Mutational analysis of an antibody Fv designed against a BetR domain protein

The surface covered by the binder, on a BetR domain protein from Negativicutes, spanned short helices and their connecting loops, where hydrophobic side chains lay among charged groups and exposed backbone. Nothing was measured in a laboratory: all structures were computed, and each effect was judged from the predicted interface.

Target sequence: MFNKHKFKASIIAAGMNMEDVANFLGLNTSTLYRKINGSSDFTRIEIKKIQDLLNLDMCKIGEIFFT

Starting Fv: VH: QVQLQQSGPRLVRPSQTLSLTCAISGDSISPRRASWSWIRQSPSRGLEWLGRTYYAFRWLNDYAVSVKSRITVNPDTSRNQFTLQLNSVTPEDTALYYCARVIKYNSDNEEYYWGQGTLVTVSS VL: QSALTQPASVSGSPGQSITISCTGTSSDIGRYDEVSWYQQHPDKAPKVLLYDVSNRQSGVSSRFSGSKSGNTASLTISGLQAEDQADYHCSSLNDDNEYVFGGGTKLTVL

Backbone model:
Amino acid sequence: MFNKHKFKASIIAAGMNMEDVANFLGLNTSTLYRKINGSSDFTRIEIKKIQDLLNLDMCKIGEIFFT
Amino acid sequence: QVQLQQSGPRLVRPSQTLSLTCAISGDSISPRRASWSWIRQSPSRGLEWLGRTYYAFRWLNDYAVSVKSRITVNPDTSRNQFTLQLNSVTPEDTALYYCARVIKYNSDNEEYYWGQGTLVTVSS
Amino acid sequence: QSALTQPASVSGSPGQSITISCTGTSSDIGRYDEVSWYQQHPDKAPKVLLYDVSNRQSGVSSRFSGSKSGNTASLTISGLQAEDQADYHCSSLNDDNEYVFGGGTKLTVL
């Protein structure tokens, strides 16, 4: 279960925007929005990149990606 | 006009490292919304994406699982180029190798450019 | 074995429309809208026609169009011309963050 509100909050807290995240993941911005809106899933590689980019601990990863 | 000029040896012996260079003219490799990829083509496997390098806060790489243990793609900003190294090659690595650039713009179209291709034969 | 399935060949007469399909699993194509189409003439590098399913590369004729429904992407060429005779490839992002290709389709213009 993906929590887009907590995801977006983590991005804002890191001082970034959606374009920064899409670029770091190597994705088109449209692809990132489709994943955020539930049209497609985040891959294990993408979750790891997000964890690295946003400096998230495993508790936060669980709250965002594995409710 | 943007051009991707490929160079490197066309014959490589088994177990050695395949090294190719893609030089960029008409644009800069400098950190941008660009992705720098290597793709190869063979009669038996068709087109295969091998990997890419791109810049987002730092240089990052994505590699195909099939070659991940043997491949390195590196940018060289001082020479305005990027490279492919593929270790421990076998005759199954014989293919036509292409480099490619993709630039993405927020308000504009996406642009793709491919190099001319370099046929690399792996043979003793 | 290609991750994406394309017909081996298609044919059409000048002025007609043809459609080339590209089908895979949900993990290889269905979940993604990073589908590209390439035209390749003999002894030439592939040339991008479409990206992100339906967006035309700069300089590509509006005769080329794309769509995707479920696990199948489609390239349509309207007003078929002799110079359209070539091989056509599709690619998609997949669940492993790799780009996978179809086996290619040979288009013959009669």
């Amino acid at each position: 279960m993906f929590n887009k509100h907590k995801f977006k909050a983590s991005i804002i807290a890191a001082g970034m925007n959606m374009e920064d995240v899409a670029n770091f993941l190597g994705l088109n911005t449209s692809t990132l929005y489709r994943k955020i809106n539930g049209s497609s899933d985040f891959t294990r590689i993408e979750i790891k990149k997000i964890q690295d980019l946003l400096n998230l601990d495993m508790c936060k990863i669980g709250e965002i990606f594995f409710t | 006009q943007v051009q991707l000029q490929q160079s490197g040896p066309r014959l490589v012996r088994p177990s050695q490292t395949l090294s190719l260079t893609c030089a960029i003219s008409g644009d800069s490799i400098s950190p941008r919304r660009a992705s720098w990829s290597w793709i190869r083509q063979s009669p038996s496997r068709g087109l295969e994406w091998l990997g890419r390098t791109y810049y987002a806060f730092r240089w990052l790489n994505d590699y195909a699982v099939s070659v991940k243990s043997r491949i390195t793609v590196n940018p060289d900003t001082s020479r305005n180029q990027f490279t492919l190294q593929l270790n421990s090659v076998t005759p199954e690595d014989t293919a036509l190798y292409y480099c490619a650039r993709v630039i993405k713009y927020n308000s504009d179209n996406e642009e793709y450019y491919w190099g001319q291709g370099t046929l690399v034969t792996v043979s003793s | 074995q290609s991750a994406l399935t394309q017909p081996a060949s298609v044919s059409g007469s000048p002025g007609q429309s043809i459609t080339i399909s590209c089908t895979g699993t949900s993990s290889d194509i269905g979940r993604y809208d990073e589908v590209s189409w390439y035209q390749q003439h003999p002894d030439k590098a592939p040339k991008v026609l479409l990206y992100d399913v339906s967006n035309r590369q700069s300089g590509v004729s509006s005769r080329f169009s794309g769509s995707k429904s479920g696990n199948t992407a489609s390239l349509t060429i309207s007003g078929l011309q002799a110079e359209d005779q070539a091989d056509y490839h599709c690619s998609s992002l997949n669940d492993d963050n790799e780009y996978v290709f179809g086996g290619g389709t040979k288009l013959t213009v009669l």

Binder residues carry the prefix H: or L: for the heavy or light chain, target residues carry none, and numbering is sequential along each chain. In the starting model, CDR-H2 lay against F24 and G26, CDR-L1 against N28, T31 and R34, and CDR-L3 against T43 and I45. Each step was made on, and compared with, the running best, initially this design.

The first step, H:Y54->H with L:D95->L, was predicted to weaken binding greatly. The CDR-H2 tyrosine had rested against F24 and G26 and hydrogen-bonded to K49 and the F24 backbone, whereas the CDR-L3 aspartate only grazed T43. A shorter histidine may not have spanned those partners, but the variant had no reliable pose and neither mutation was tested alone. Both were discarded.

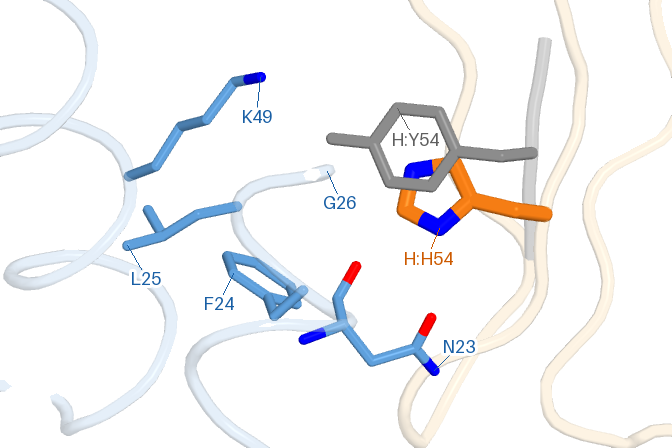
H:Y54->H near F24, G26 and K49, with the old side chain in gray, the new one in orange and target residues in blue. In every panel, a dashed line is a polar contact in that particular model; the discussion ignores those that don't recur across predictions.

Modeled next was L:R31->D in CDR-L1, which appeared to impair binding and was not kept. The arginine had only brushed S39, S40 and D41. An aspartate might have been repelled by D41, although its placement was too uncertain to show this.

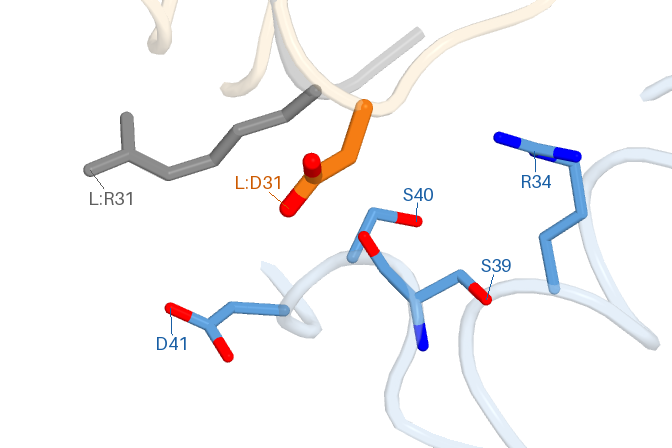
L:R31->D near R34, S40 and D41, superimposed on the earlier pose.

In silico, H:R52->Y lowered affinity sharply and was rejected. The CDR-H2 arginine had lain against G26 and hydrogen-bonded to its backbone, despite the like charge of nearby K49. The variant could not be placed confidently, suggesting that the backbone contact outweighed any repulsion.

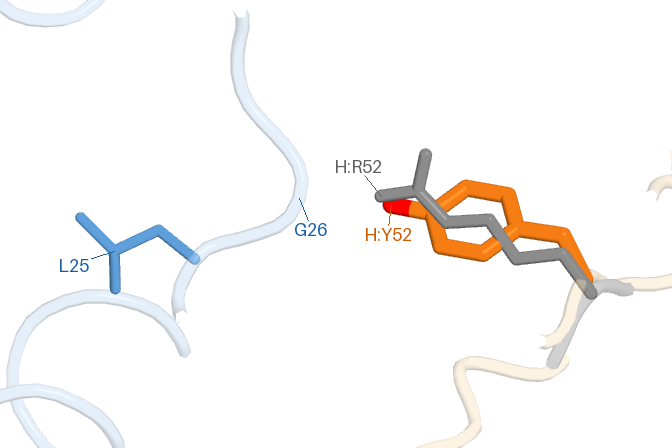
H:R52->Y beside L25 and G26.

The CDR-H3 mutation H:K104->T was predicted to weaken binding severely, so the lysine stayed. It had leaned against N28, which a short, branched threonine might not reach, but no dependable pose was available to confirm this.

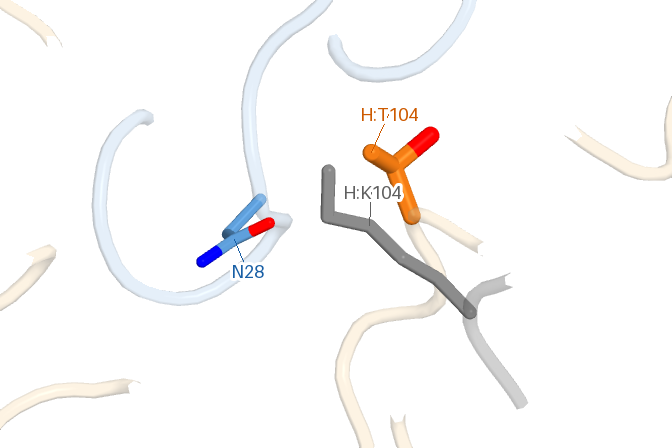
H:K104->T beside N28, overlaid on the earlier pose.

The fifth step modeled H:R33->K, L:Y32->F and L:Y99->V, which appeared to leave binding about the same. Lysine preserved the CDR-H1 salt bridge to E19, though not the packing. Phenylalanine at L:32, like tyrosine, only skimmed the surface around K35 and T43, and L:99 made no persistent contact either way. The starting design remained the running best.

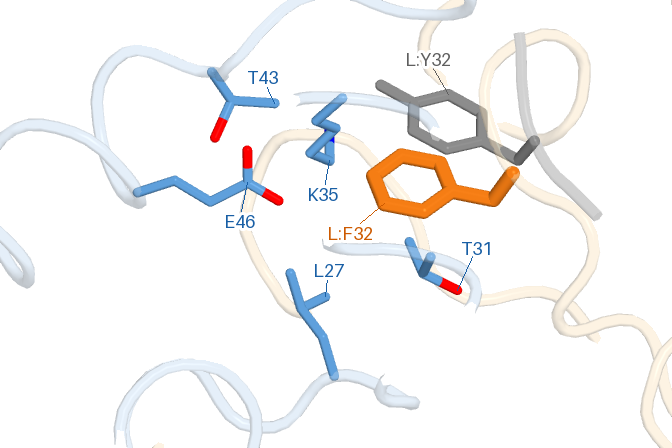
L:Y32->F among L27, T31, K35, T43 and E46.

With H:R52->L and L:E34->M, computed affinity fell, and the pair was dropped. The arginine had bonded to the G26 backbone, and the CDR-L1 glutamate to T31 and the N28 backbone. Nonpolar side chains presumably could not replace those hydrogen bonds, though the new contacts were unresolved.

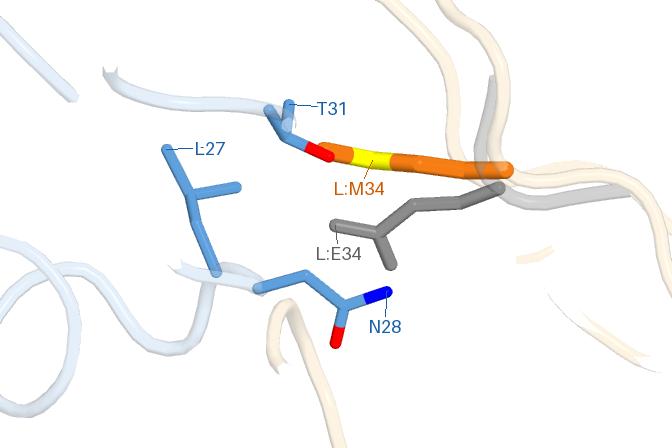
L:E34->M near L27, N28 and T31, superimposed on the earlier pose.

Together, H:A56->T, L:E34->L and L:D96->V were predicted to weaken binding greatly and were set aside. The alanine had fitted against N23 and F24, while the aspartate scarcely reached I45. No trustworthy pose emerged. Loss of the glutamate's hydrogen bonds was again a plausible cause, as was crowding by threonine.

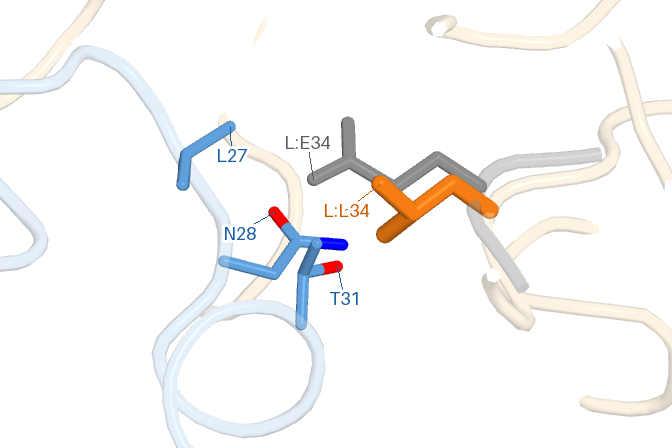
L:E34->L near L27, N28 and T31, overlaid on the earlier pose.

When H:K104->L and L:N97->G were modeled, binding appeared severely impaired, and neither was retained. The lysine had contacted N28, and the CDR-L3 asparagine had hydrogen-bonded to T43 and lain against I45. Glycine offered no side chain for that role, but the variant's pose was uncertain, and the fourth step suggested that losing the lysine could have sufficed.

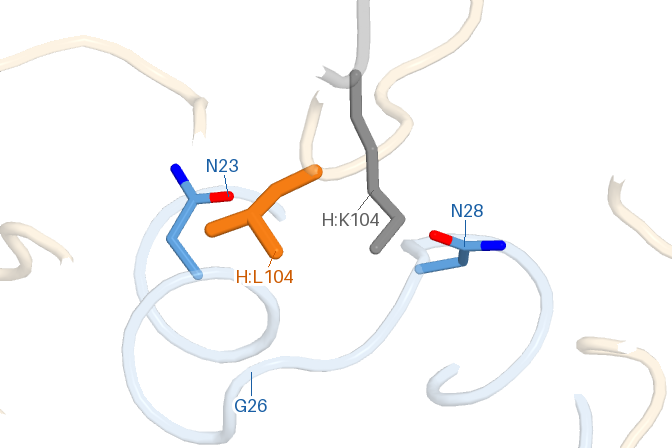
H:K104->L near N23, G26 and N28.

In silico, H:R33->S, L:Y32->W and L:D52->Y lowered affinity steeply and were rejected. They removed the salt bridge partner of E19 and the CDR-L2 aspartate that hydrogen-bonded to N28, while adding bulk near K35 and T43. Without a reliable pose, lost polar contacts could not be distinguished from crowding.

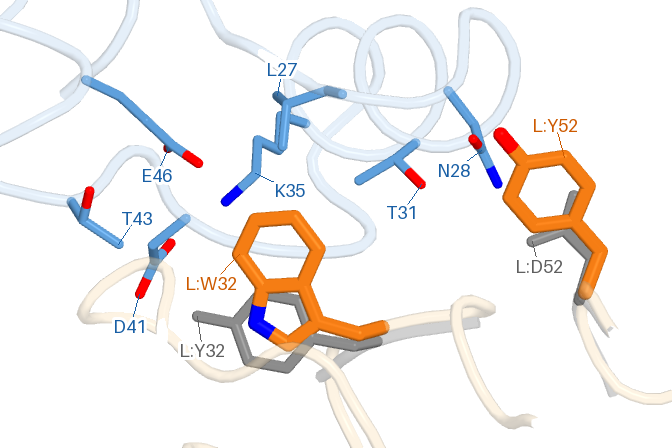
L:Y32->W and L:D52->Y near N28, T31, K35 and T43, superimposed on the earlier pose.

The tenth step, H:Y112->H with L:N97->H, was predicted to strengthen binding greatly and gave the new running best. Whereas asparagine had engaged T43 and I45, L:H97 nestled against L27, I45 and E46 and hydrogen-bonded to E46, K49 and the L25 backbone. Elsewhere, H:Y105 gained packing with E19, L:Y32 with T31 and L:D95 with T43. A flat ring bearing polar nitrogens probably suited this partly hydrophobic, partly charged site. H:112 in CDR-H3 had no stable target contact before or after, but an indirect contribution could not be excluded.

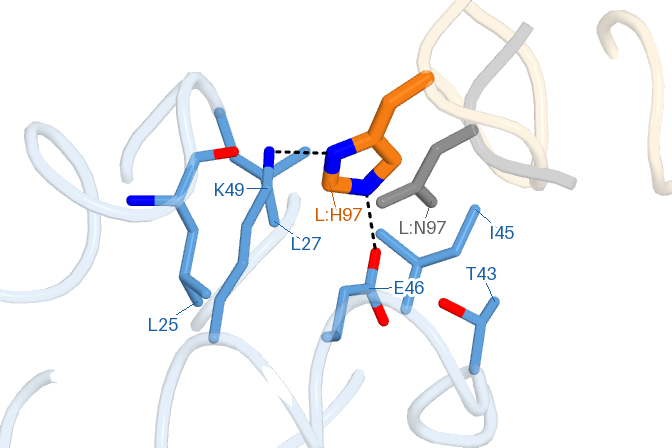
L:N97->H among L25, L27, T43, I45, E46 and K49.

Modeled on this new background, H:L60->R appeared to impair binding severely and was discarded. The CDR-H2 leucine had made hydrophobic contact with F24. The variant could not be positioned with confidence; arginine may have been costly to bury there or too long for the space.

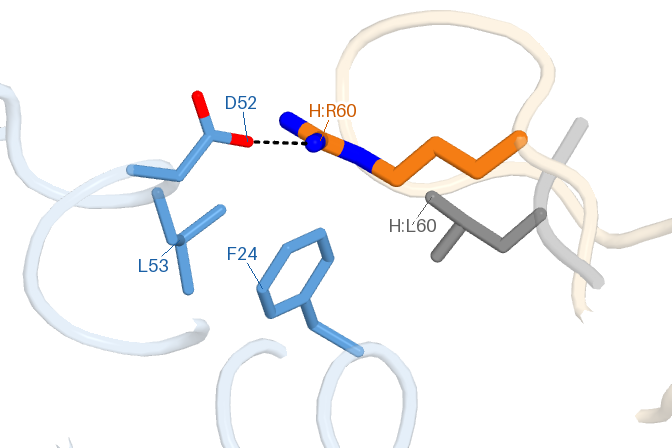
H:L60->R near F24, D52 and L53.

In the twelfth step, L:R31->D was tried again; it raised computed affinity and was carried forward. Aspartate kept the arginine's contact with S40, although a backbone hydrogen bond to R34 disappeared. The contacts alone did not explain the gain, but a negative charge near R34 may have helped. Since the same mutation had been unfavorable in the second step, its effect evidently depended on the mutations accepted in between.

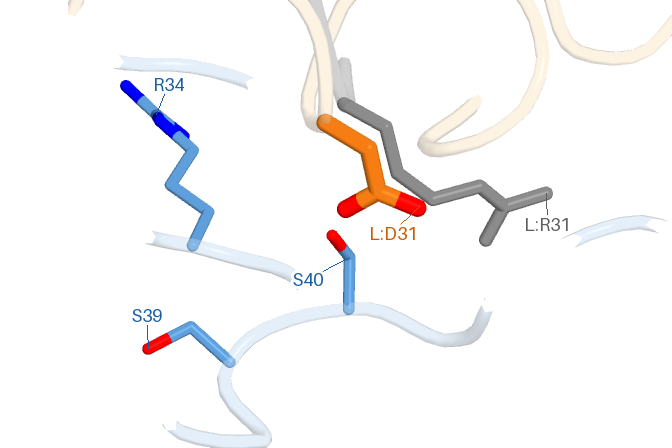
L:R31->D beside R34, S39 and S40.

The heavy-chain pair H:R33->K and H:F57->W was predicted to weaken binding and was not adopted. This time lysine lost the salt bridge to E19. Phenylalanine had lain against M16, D20 and L53, whereas the larger tryptophan shifted to F24, D52 and L53. Either change may have outweighed a salt bridge gained between H:R58 and D52 and a backbone hydrogen bond between L:D31 and R34.

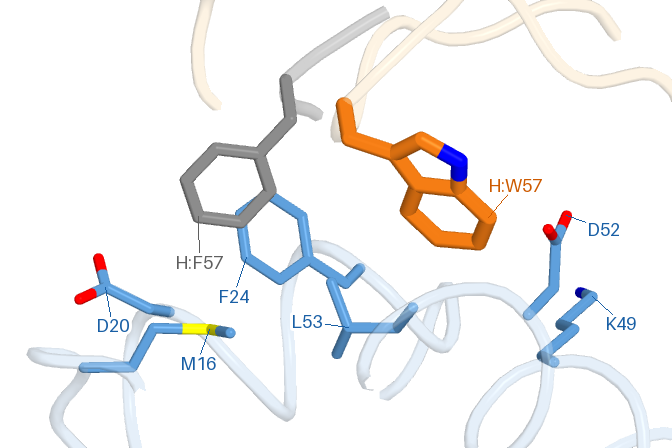
H:F57->W among M16, D20, F24, D52 and L53.

The next model combined H:I29->V, H:N109->R and L:N55->K, which appeared to enhance binding and entered the running best. None of these positions, in CDR-H1, CDR-H3 and CDR-L2 respectively, touched the target consistently before or after. H:Y54 gained a hydrogen bond to the G26 backbone, while those from H:K104 to N23 and from L:H97 to K49 were lost. The benefit was presumably indirect and could not be assigned to any single mutation.

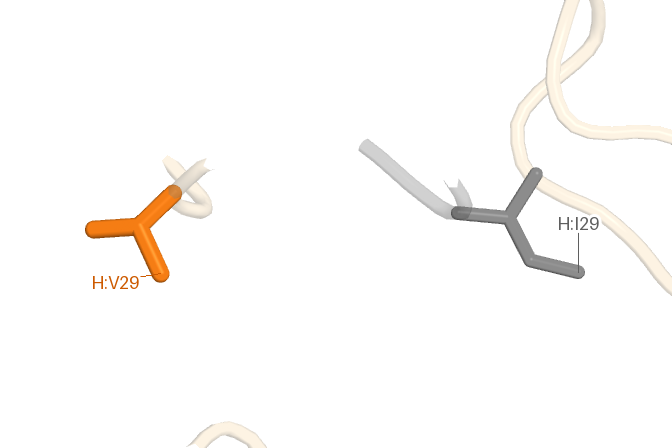
H:I29->V, with the old binder superimposed on the new pose and no target residue close enough to draw.

In silico, H:A56->S, H:R58->K and L:Y99->F left affinity essentially unaltered and were not kept. Serine retained contact with N23 and F24 and added a hydrogen bond to the F24 backbone. Lysine stayed against F24 and formed a salt bridge with D52, while L:99 remained unengaged. The new polar contacts may only have repaid the cost of displacing water.

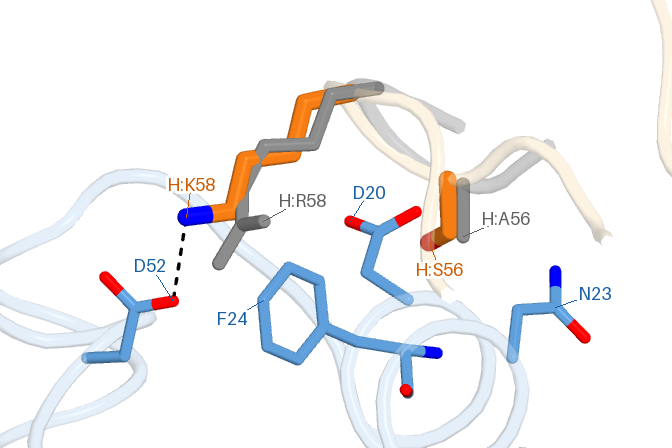
H:A56->S and H:R58->K near D20, N23, F24 and D52.

Pairing H:W36->S with H:A56->S was predicted to leave binding much as it was, and the running best stood. Neither residue at H:36 made lasting contact with the target. H:S56 again added a hydrogen bond to the F24 backbone, illustrating that an extra bond need not yield a better design.

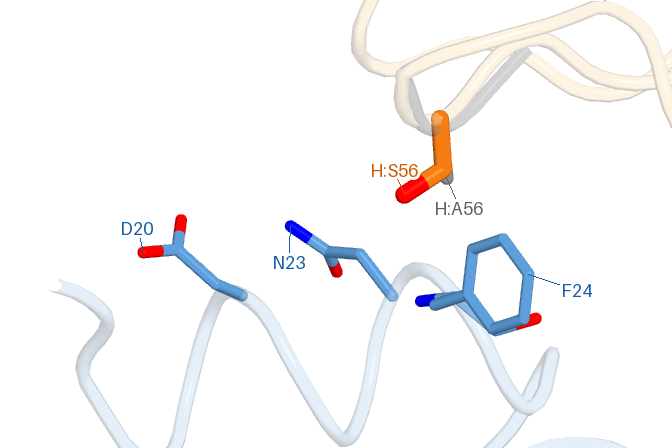
H:A56->S beside D20, N23 and F24.

Modeled together, H:Y54->W and L:H97->F appeared to impair binding greatly and were rejected. Tryptophan stayed against G26 but exchanged hydrogen bonds to K49 and the F24 and G26 backbone for bonding to the N23 backbone. Phenylalanine still lay against L27, I45 and E46 but could not reproduce the histidine's bonds to L25 and E46. CDR-L1 also lost contacts with S30, K35 and S40, although L:Y32 gained a bond to E46 and H:Y55 to N23. Aromatic bulk seemed a poor substitute for well-placed polar atoms, though the mutations were not separated.

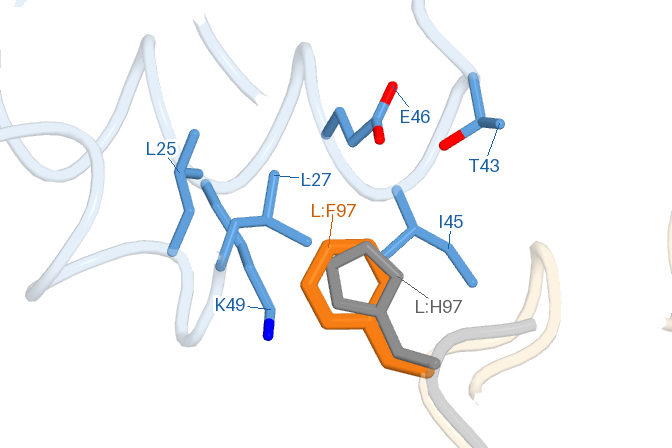
L:H97->F among L25, L27, I45, E46 and K49.

With H:R58->F, computed affinity fell, and the arginine was retained. Both side chains rested against F24, and the variant even gained hydrogen bonds from the L:D31 backbone to R34 and from L:H97 to K49. These contacts did not account for the decline; losing positive charge near D52 was one possibility.

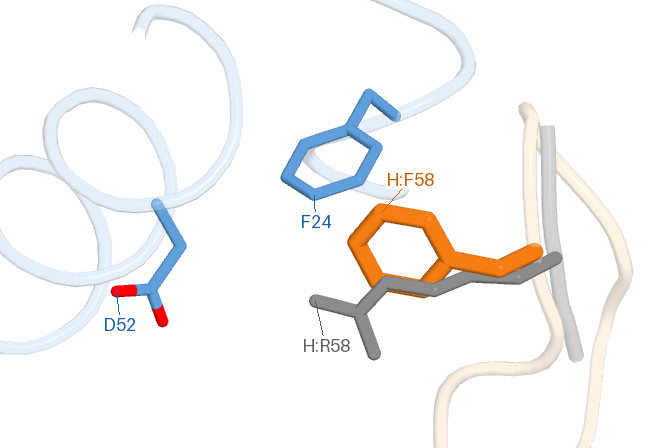
H:R58->F beside F24 and D52.

The best design overall came from the fourteenth step and was predicted to bind far better than the start. It carried H:I29->V, H:N109->R, H:Y112->H, L:R31->D, L:N55->K and L:N97->H.

Final Fv: VH: QVQLQQSGPRLVRPSQTLSLTCAISGDSVSPRRASWSWIRQSPSRGLEWLGRTYYAFRWLNDYAVSVKSRITVNPDTSRNQFTLQLNSVTPEDTALYYCARVIKYNSDREEHYWGQGTLVTVSS VL: QSALTQPASVSGSPGQSITISCTGTSSDIGDYDEVSWYQQHPDKAPKVLLYDVSKRQSGVSSRFSGSKSGNTASLTISGLQAEDQADYHCSSLNDDHEYVFGGGTKLTVL

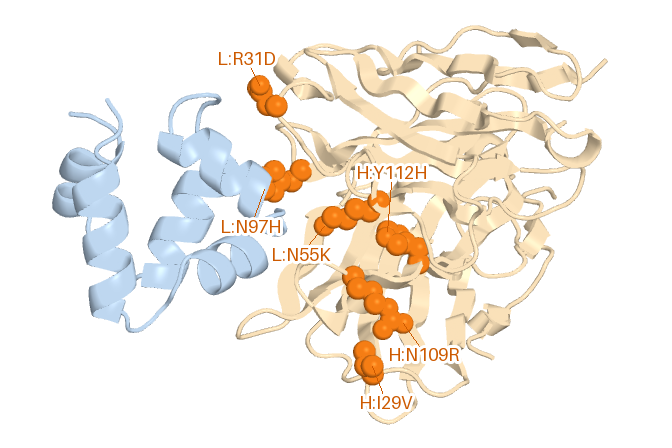
The whole final complex, with the target in pale blue, the binder in pale orange and side chains differing from the start as orange spheres.

The predictions favored a binder that combined hydrophobic packing with hydrogen bonds to the target's exposed backbone. In the heavy chain, this meant a small residue at H:56 and leucine at H:60 against F24, phenylalanine at H:57 against M16 and L53, and a positive side chain at H:58. H:R52 and H:Y54 supplied long hydrogen-bonding side chains around G26, and H:D62 paired with K49. In the light chain, the favored design placed a polar ring, histidine, at L:97 among L27, I45 and E46, tyrosine at L:32 against K35, and acidic residues at L:33, L:34 and L:52 along the stretch from N28 to R34. Aspartate at L:31 was favored only once L:H97 and H:H112 were present.

The predictions argued against arginine at H:60, phenylalanine at H:58 and replacement of H:K104, even though that lysine was not among the final contacts. Every variant that replaced H:R52, H:Y54, L:E34 or L:H97 also fared worse, although mostly alongside other mutations, so the models favored preserving these polar contacts over exchanging them for hydrophobic bulk.